Engineer: The target is an HTH gntR-type domain-containing protein: MEAIRPVRRTLLRDRAYEVIRDAIVGGELEPGAVVRDGELAERLGLSRAPVRQAFSRLVDEGLLESKPQSYTRVTPLLTADVRDAAAVVGALHELVTRTGVPRLTTEGVRAMRAANERFAAAVGAGDVDGALRADDALHDVLVEAAGNGAAAATIARYTPLIRRLERRRFGESSCRSAGLHERLIDACAAGDAEEAVRVTAEIWRTLADLADDD

The starting nanobody, numbered sequentially, is: QVQLVESGGGSVQAGGSLRLSCAASGKDLIITGAGWFRQAPGKEREGVAALNVITLSTYYADSVKGRFTVSLDNAKNTVYLQMNSLKPEDTALYYCAANLDYRRVGLDPSTWDYWGQGTQVTVSA

Structure prediction before any mutation:
Amino acid sequence: MEAIRPVRRTLLRDRAYEVIRDAIVGGELEPGAVVRDGELAERLGLSRAPVRQAFSRLVDEGLLESKPQSYTRVTPLLTADVRDAAAVVGALHELVTRTGVPRLTTEGVRAMRAANERFAAAVGAGDVDGALRADDALHDVLVEAAGNGAAAATIARYTPLIRRLERRRFGESSCRSAGLHERLIDACAAGDAEEAVRVTAEIWRTLADLADDD
Amino acid sequence: QVQLVESGGGSVQAGGSLRLSCAASGKDLIITGAGWFRQAPGKEREGVAALNVITLSTYYADSVKGRFTVSLDNAKNTVYLQMNSLKPEDTALYYCAANLDYRRVGLDPSTWDYWGQGTQVTVSA
């Protein structure tokens, strides 16, 4: 038993939230699956309070739905909800790209290229989680450069809904994104914010098309 | 970090049963994957059984399906392997394993982070 060591202010509710969110996004907790906070708390070796707090956040974010005195379930994967989330997230990525490109450093561009190399390698290996993490890392460079906390928070709120669909259809749309990533990075390196925004729009339109092809 | 302590090994005649236990301990620990592996003399370590703590999905090697059962007692933070209808070929050193990442739960030893010291199971003909 180690002494108390805060993981940079990580709370059990935040850890429980992350574990459950990732299980929903990964499909281990399938759409429509009934979940109970007491049962999951027992599985994870936690009290009910942090798990109940995690459930509340997951309900607010649209990953769980709760009917009083009936059930709490993983929400269905509705392509319309993903399409709507993708439209909002796409618009915000266009905004952070427009404002982030002029502020991007040489080190930022290198980070984007490294992330895209990891993305391409993960796609080639069939490593879905690795590919999605690398995609996040690539776009996060621009989100951070833009410095818009409201945009960042909103993107983070809706990204899990989008990842649920992307994970199910991995390999169809992600391969196109690798090529579009190269174009985005080249535009960023050239300081061409207009081209970077255009490519960003195409990336997220491709995702919206995936949601329409259900 | 995570400490895993196995118990319950021993000798038994073919057709017998044994129950292995694995006590897990650690600060602020959320174990999401638990598994059992074995290594017979002259062979590579192989996956026997695994449990995804989030979904309660289980995975078994073909050679043990229907005879072995993996389970978890959350109150005791203890993982079990119930072994029934034991055969001489089940003789091996059995290891408990744990993961904090449920997505790496499976029968491939290379995907597991934490390991116990092992407990010997010997099945005589």
């Amino acid at each position: 038993m180690e002494a108390i060591r805060p993981v940079r202010r990580t709370l059990l509710r935040d850890r429980a939230y992350e574990v459950i969110r990732d299980a929903i996004v990964g499909g281990e907790l399938e759409p429509g699956a009934v979940v109970r906070d007491g049962e999951l708390a027992e599985r994870l070796g936690l009290s009910r309070a942090p798990v109940r707090q995690a459930f509340s956040r997951l309900v607010d974010e649209g990953l769980l739905e709760s009917k009083p005195q009936s059930y709490t379930r993983v929400t269905p994967l509705l392509t319309a909800d993903v399409r709507d989330a993708a439209a909002v997230v796409g618009a915000l990525h266009e905004l952070v790209t427009r404002t982030g490109v002029p502020r991007l450093t040489t080190e930022g561009v290198r980070a984007m290229r490294a992330a895209n190399e990891r993305f391409a390698a993960a796609v080639g290996a069939g490593d879905v989680d690795g590919a999605l993490r690398a995609d996040d890392a690539l776009h996060d460079v621009l989100v951070e450069a833009a410095g818009n906390g409201a945009a960042a928070a909103t993107i983070a709120r809706y990204t899990p809904l989008i990842r649920r669909l992307e994970r199910r259809r991995f390999g169809e749309s992600s391969c196109r994104s690798a090529g579009l990533h190269e174009r985005l990075i080249d535009a960023c390196a050239a300081g061409d914010a207009e081209e970077a925004v255009r490519v960003t729009a195409e990336i997220w339109r491709t995702l919206a098309d995936l949601a329409d092809d259900d | 970090q995570v400490q895993l302590v196995e118990s319950g090994g021993g000798s038994v005649q073919a057709g017998g049963s044994l129950r292995l236990s694995c006590a897990a301990s650690g600060k602020d620990l959320i174990i999401t994957g638990a598994g059992w592996f074995r290594q017979a003399p002259g062979k590579e370590r192989e996956g026997v059984a695994a449990l995804n703590v989030i979904t309660l999905s289980t995975y078994y090697a073909d050679s043990v399906k229907g005879r072995f059962t993996v389970s978890l007692d959350n109150a005791k933070n203890t993982v079990y392997l119930q072994m029934n209808s034991l055969k001489p070929e089940d003789t091996a050193l059995y290891y408990c394993a744990a993961n904090l990442d449920y997505r790496r739960v499976g029968l491939d030893p290379s995907t597991w982070d934490y390991w116990g010291q092992g407990t010997q199971v010997t099945v005589s003909a």

Analyst: All structures and binding effects here are computed estimates, which only experiments could confirm.

Engineer: The first variant makes the binder swaps Lys27Trp in CDR1 and Leu56Tyr in CDR2. Lys27 has no steady partner, while Leu56 rests on target Arg43. Is the target predicted to be held more firmly?

Analyst: No, less firmly, so the starting design remains the baseline. No reliable binding arrangement emerges to show which swap is responsible.

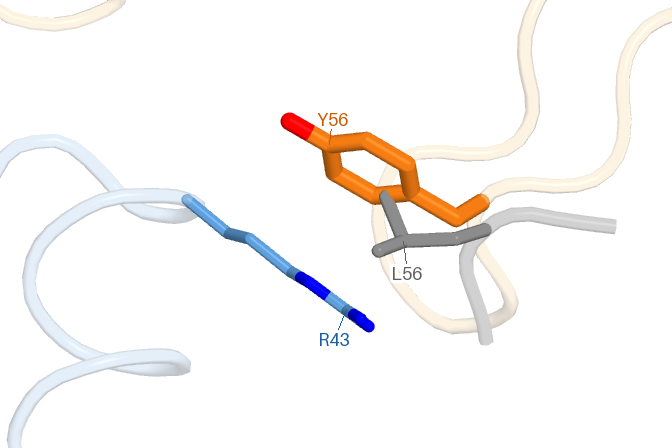
Leu56Tyr beside target Arg43, with the old side chain gray, the new orange and the target blue. Throughout, dashed lines are the polar contacts of just the one model drawn; a bond that most other predictions lack is treated as absent in the text.

Engineer: Next come Lys27Pro and Ile30Trp. Ile30, in CDR1, sits against target Arg15, Leu44 and Leu46. True or false: predicted binding changes very little.

Analyst: False; it deteriorates, and the binder's placement becomes uncertain. Tryptophan may crowd that patch, or proline may distort the loop.

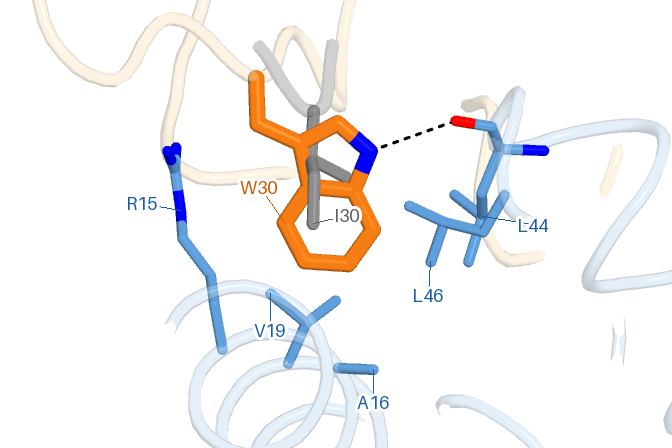
Ile30Trp among target Arg15, Leu44 and Leu46.

Engineer: Is Ile30Tyr, at that same patch, predicted to be neutral alongside Thr55Tyr? Thr55, in CDR2, touches target Glu28.

Analyst: No, the pair is detrimental. The new contacts are unresolved, though either ring could be too bulky.

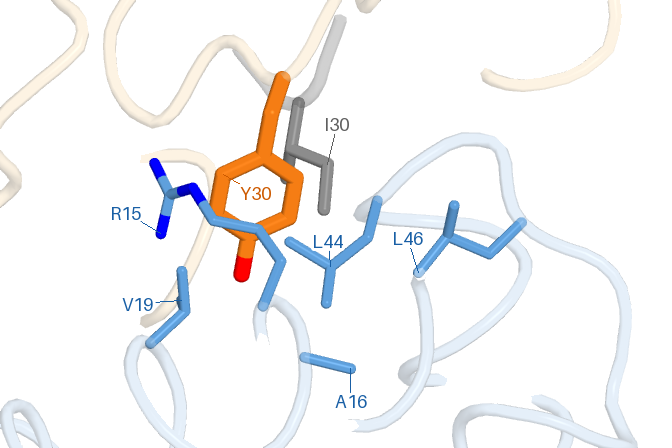
Ile30Tyr laid onto the baseline pose, near target Arg15, Leu44 and Leu46.

Engineer: Would Ile30Val with Gly26Phe, at a CDR1 position lacking steady contacts, alter predicted binding?

Analyst: Essentially no, and the baseline stays. Val30 keeps target Arg15 and Leu44 but loses Leu46, while Phe26 grazes Leu44. The binder's framework Asn74 loses its hydrogen bond to target Glu42's backbone and its contact with Arg43. A smaller aliphatic residue seems tolerable at position 30.

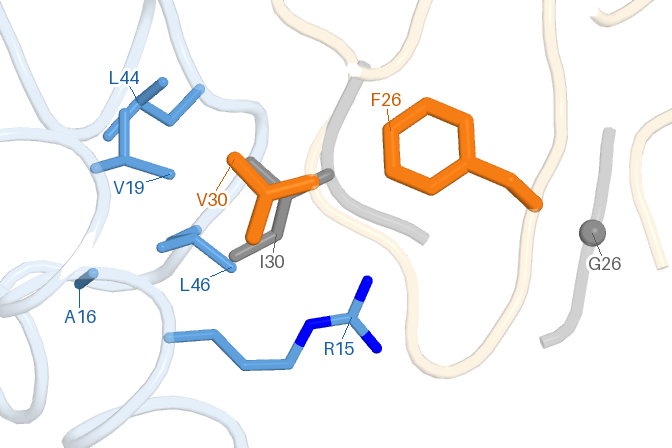
Ile30Val and Gly26Phe near target Arg15, Leu44 and Leu46.

Engineer: Ile54, in CDR2, contacts target Val19 and Leu29 and makes a backbone hydrogen bond to Arg43. I'm curious whether Ile54Asp, with Thr55Trp beside target Glu28, tightens modelled binding.

Analyst: No, it loosens, leaving no dependable pose. Placing a charge against hydrophobic residues is probably costly, although tryptophan may contribute.

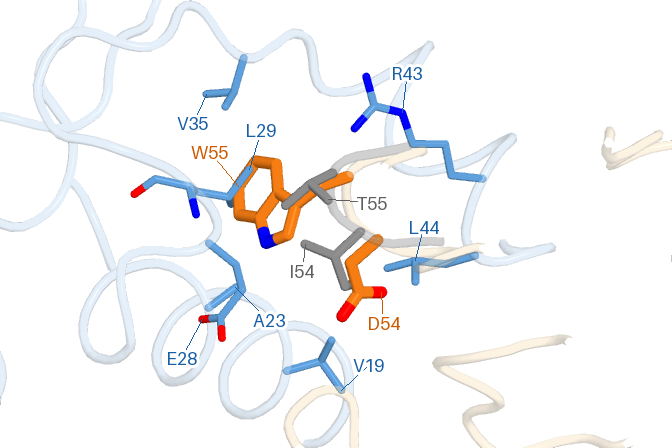
Ile54Asp and Thr55Trp laid onto the baseline pose, near target Val19, Glu28 and Leu29.

Engineer: True or false: Thr55Tyr and Leu56Ala, replacing the contacts with target Glu28 and Arg43, hardly change predicted binding.

Analyst: False; it weakens, and the binder cannot be placed with confidence. Alanine may give up useful packing, or tyrosine may fit poorly.

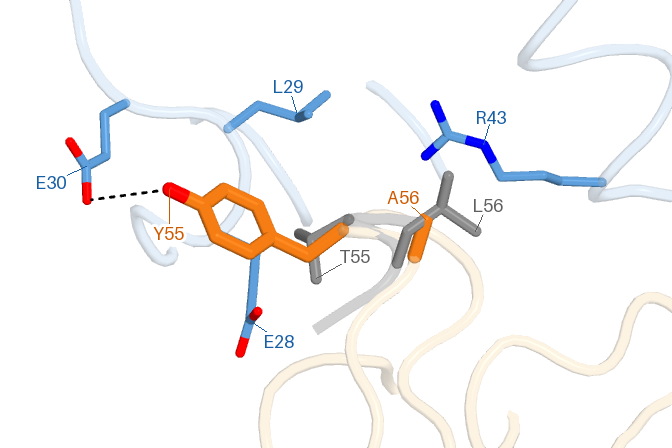
Thr55Tyr and Leu56Ala near target Glu28 and Arg43.

Engineer: Thr32, in CDR1, touches target Val19. Tyr102, in CDR3, lies against target Asp22, Ala23 and Glu28, hydrogen bonding to Glu28 and the other two's backbones. Is Thr32Asn with Tyr102Leu neutral?

Analyst: No, it's predicted to be detrimental, with no clear geometry. Asparagine may suit Val19 poorly, or leucine may dislike the acidic surroundings.

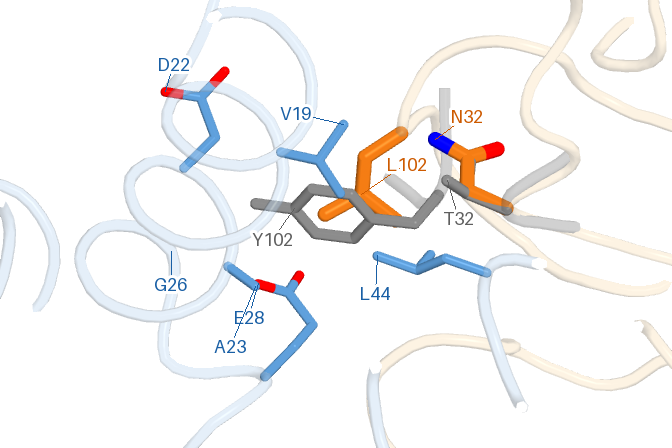
Tyr102Leu and Thr32Asn laid onto the baseline pose, near target Val19, Asp22 and Glu28.

Engineer: Would Tyr102Asp, replacing that same hydrogen-bonding ring, and Ile54Leu, by target Val19 and Leu29, make the design bind any differently?

Analyst: Yes, far more strongly in the prediction, making this the baseline. Leu54 contacts target Val19 and Leu44 and keeps the backbone bond to Arg43. Asp102 only brushes Val19, and binder Lys27 nears the like-charged target Arg9. Leucine may fit better, but these contacts don't explain so large a gain.

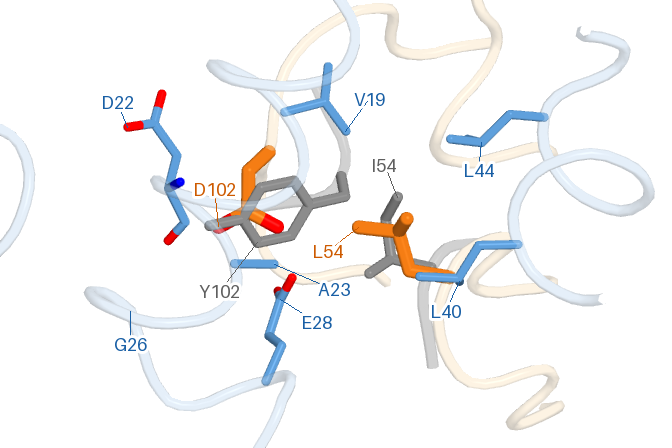
Ile54Leu and Tyr102Asp near target Val19, Asp22, Glu28 and Leu44.

Engineer: Do Thr32Val, on target Val19, and Asn52Gln, at a CDR2 position grazing target Glu28, give firmer predicted binding?

Analyst: Yes, firmer, and both join the baseline. Each keeps its contact, and binder Lys27 no longer approaches target Arg9. Trading threonine's hydroxyl for a methyl plausibly suits Val19, but neither swap is isolated.

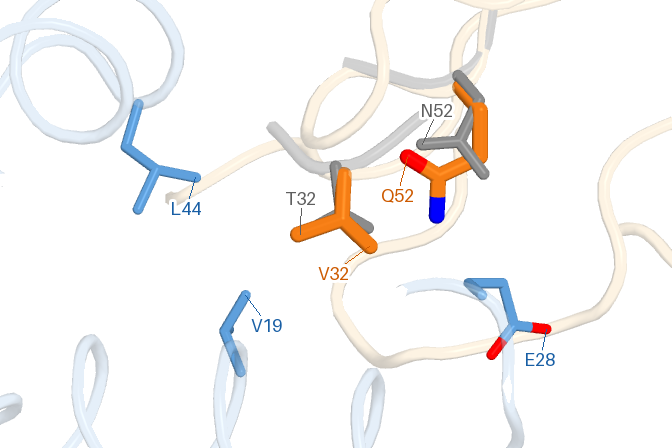
Thr32Val and Asn52Gln near target Val19 and Glu28.

Engineer: Binder Asp102 now rests on target Asp22 and Ala23, near the like-charged Glu28, while binder Leu54 still meets Val19 and Leu44. True or false: Leu54Glu with Asp102Lys matters little.

Analyst: False; predicted binding deteriorates sharply, without a trustworthy pose. Lysine looks complementary to that acidic patch, but glutamate's charge among hydrophobic residues could outweigh any benefit. Either swap might be harmful.

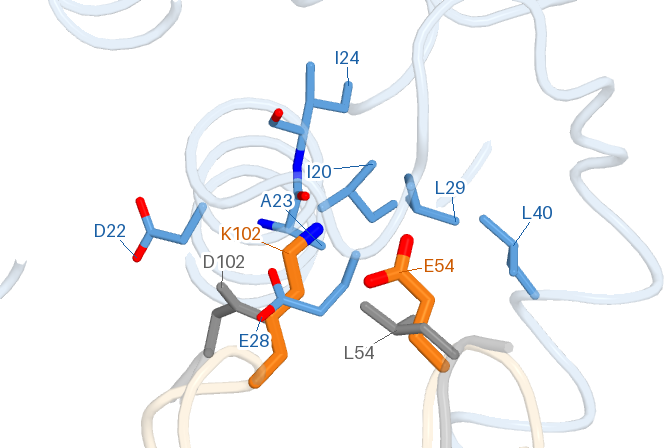
Leu54Glu and Asp102Lys laid onto the baseline pose, near target Asp22, Glu28 and Leu29.

Engineer: Val53 and Leu56, in CDR2, both lean on target Arg43. Is Val53Gln with Leu56Trp neutral for computed binding?

Analyst: No, it's highly detrimental. Both still touch Arg43, Gln53 adds a hydrogen bond to its backbone, and binder Thr55 regains target Glu28. The contacts leave the loss unexplained.

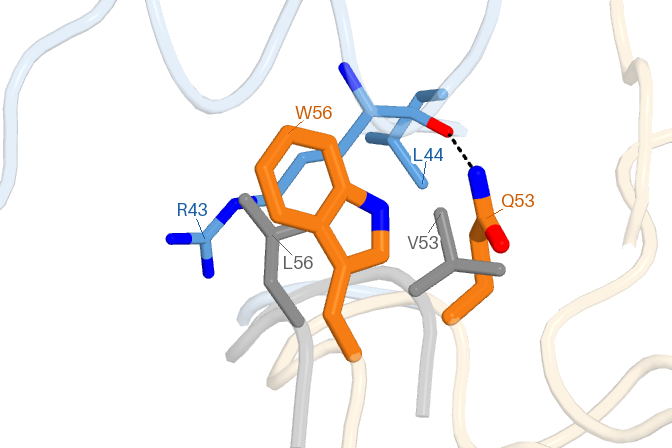
Val53Gln and Leu56Trp beside target Arg43 and Leu44.

Engineer: Would Val32Thr and Leu54Ile, restoring two original residues at target Val19, shift predicted binding?

Analyst: Not appreciably, so the baseline stands. Both still touch Val19, and Ile54 adds target Ala23 and Leu29. The binder's Leu100 loses a backbone hydrogen bond to target Arg15, while its Thr55 meets Glu28 and its Lys27 nears Arg9. This suggests the earlier gains owe more to Tyr102Asp and perhaps Asn52Gln, unless the reversions offset each other.

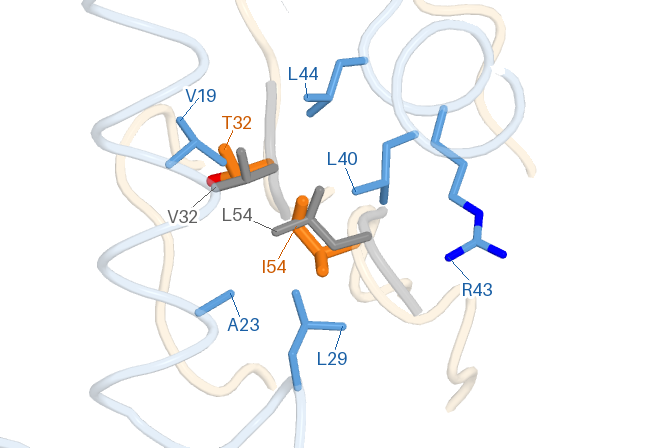
Leu54Ile and Val32Thr near target Val19, Ala23, Leu29 and Leu44.

Engineer: Next is Ile30Tyr, at the target's Arg15, Leu44 and Leu46 patch, with Leu100Ile, at the CDR3 residue bonded to Arg15. Is the expected grip firmer?

Analyst: No, much less firm, and the pose is uncertain. Every variant with a ring at position 30 loses ground, hinting at crowding, though always alongside another swap.

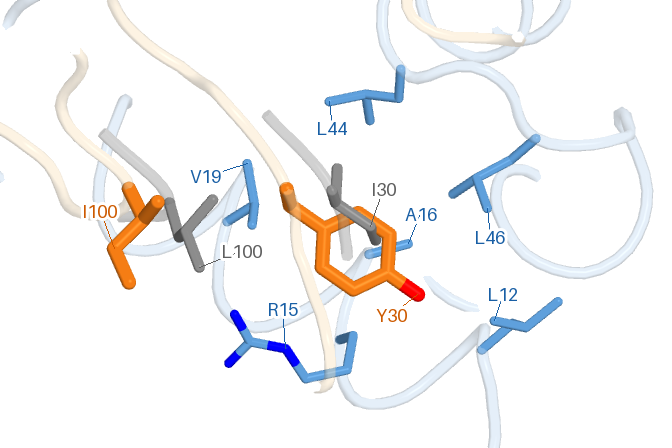
Ile30Tyr and Leu100Ile near target Arg15, Leu44 and Leu46.

Engineer: Binder Gln52 skims target Glu28, and binder Leu56 still meets Arg43. True or false: Gln52Arg with Leu56Phe leaves predicted binding nearly unchanged.

Analyst: False; it falls steeply. Yet Arg52 forms a salt bridge with Glu28, which binder Thr55 also touches, and Phe56 stays on Arg43. The contacts don't account for this, though added bulk might.

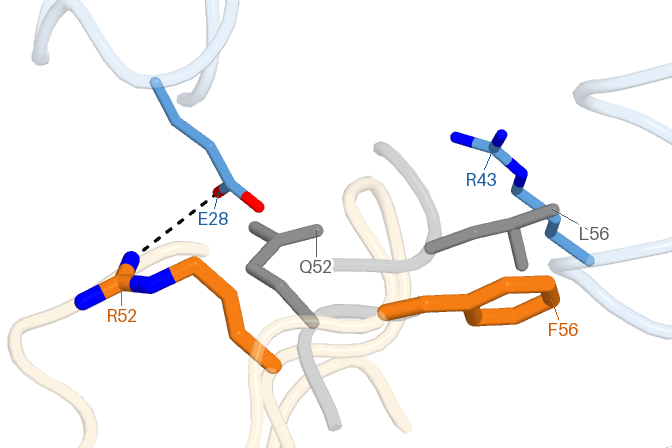
Gln52Arg and Leu56Phe beside target Glu28 and Arg43.

Engineer: Is Gln52His, again by target Glu28, neutral together with Asp101Gln? Asp101, in CDR3, just reaches target Arg133.

Analyst: No, the pair is predicted to be beneficial and enters the baseline. His52 and Thr55 settle against target Glu28, while Gln101 has no steady partner. A backbone hydrogen bond to target Arg15 now comes from binder Asp28 instead of Leu100. Histidine's compact ring may fit better, or removing a charge from CDR3 may help.

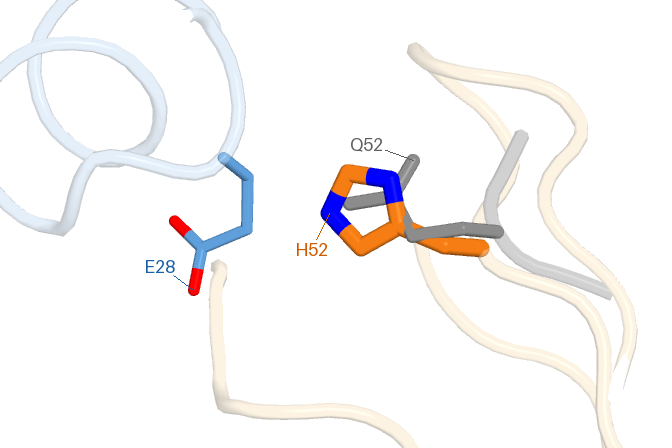
Gln52His beside target Glu28.

Engineer: Would Val53Tyr, on target Arg43, and Leu54Trp, on target Val19 and Leu44, change modelled binding?

Analyst: Yes, it becomes far weaker, with no convincing placement. The rings probably demand more room than this surface offers.

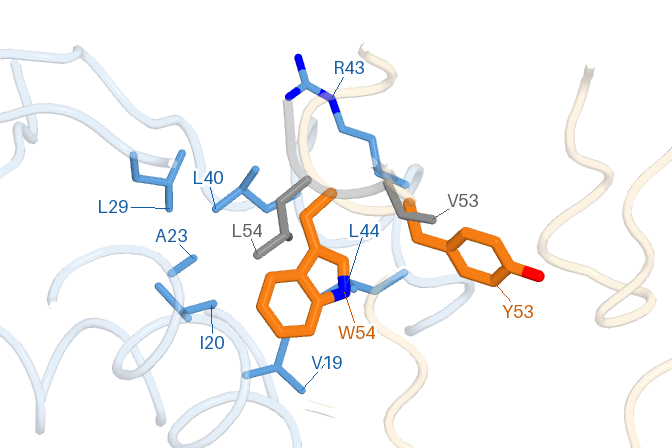
Leu54Trp and Val53Tyr laid onto the baseline pose, near target Val19, Arg43 and Leu44.

Engineer: Which design comes out best overall?

Analyst: The one carrying Thr32Val, Asn52His, Ile54Leu, Asp101Gln and Tyr102Asp. It is predicted to bind far better than the start, with moderate confidence in its interface: QVQLVESGGGSVQAGGSLRLSCAASGKDLIIVGAGWFRQAPGKEREGVAALHVLTLSTYYADSVKGRFTVSLDNAKNTVYLQMNSLKPEDTALYYCAANLQDRRVGLDPSTWDYWGQGTQVTVSA

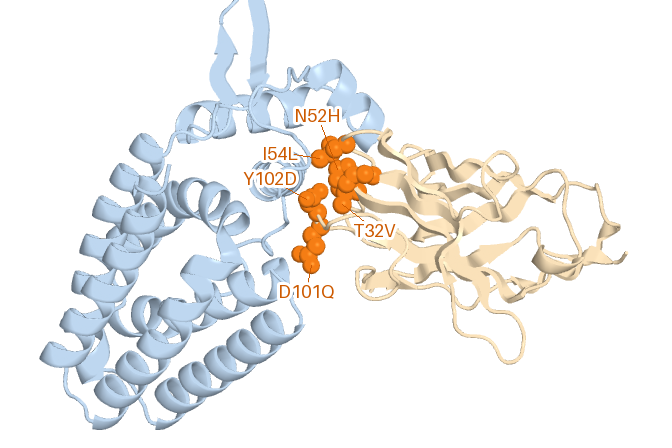
The final complex, with the target pale blue, the binder pale orange and side chains that differ from the start as orange spheres.

Engineer: What does this target want from a binder?

Analyst: The predictions favor modest, mostly aliphatic side chains on its hydrophobic surface. That means isoleucine or valine at binder position 30 against target Arg15 and Leu44, valine or threonine at 32 against Val19, and leucine or isoleucine at 54 against Val19 and Leu44, with a backbone bond to Arg43. They also favor keeping binder Val53 and Leu56 on Arg43.

Along the target's acidic edge, they favor binder His52 and Thr55 against Glu28 and, despite its charge, binder Asp102 against Asp22 and Ala23, with Gln101 alongside.

They disfavor variants with large aromatics at binder positions 30 or 53 through 56, or an acid at 54, although all that evidence comes from paired swaps. An extra hydrogen bond or salt bridge is no guarantee of stronger predicted binding here.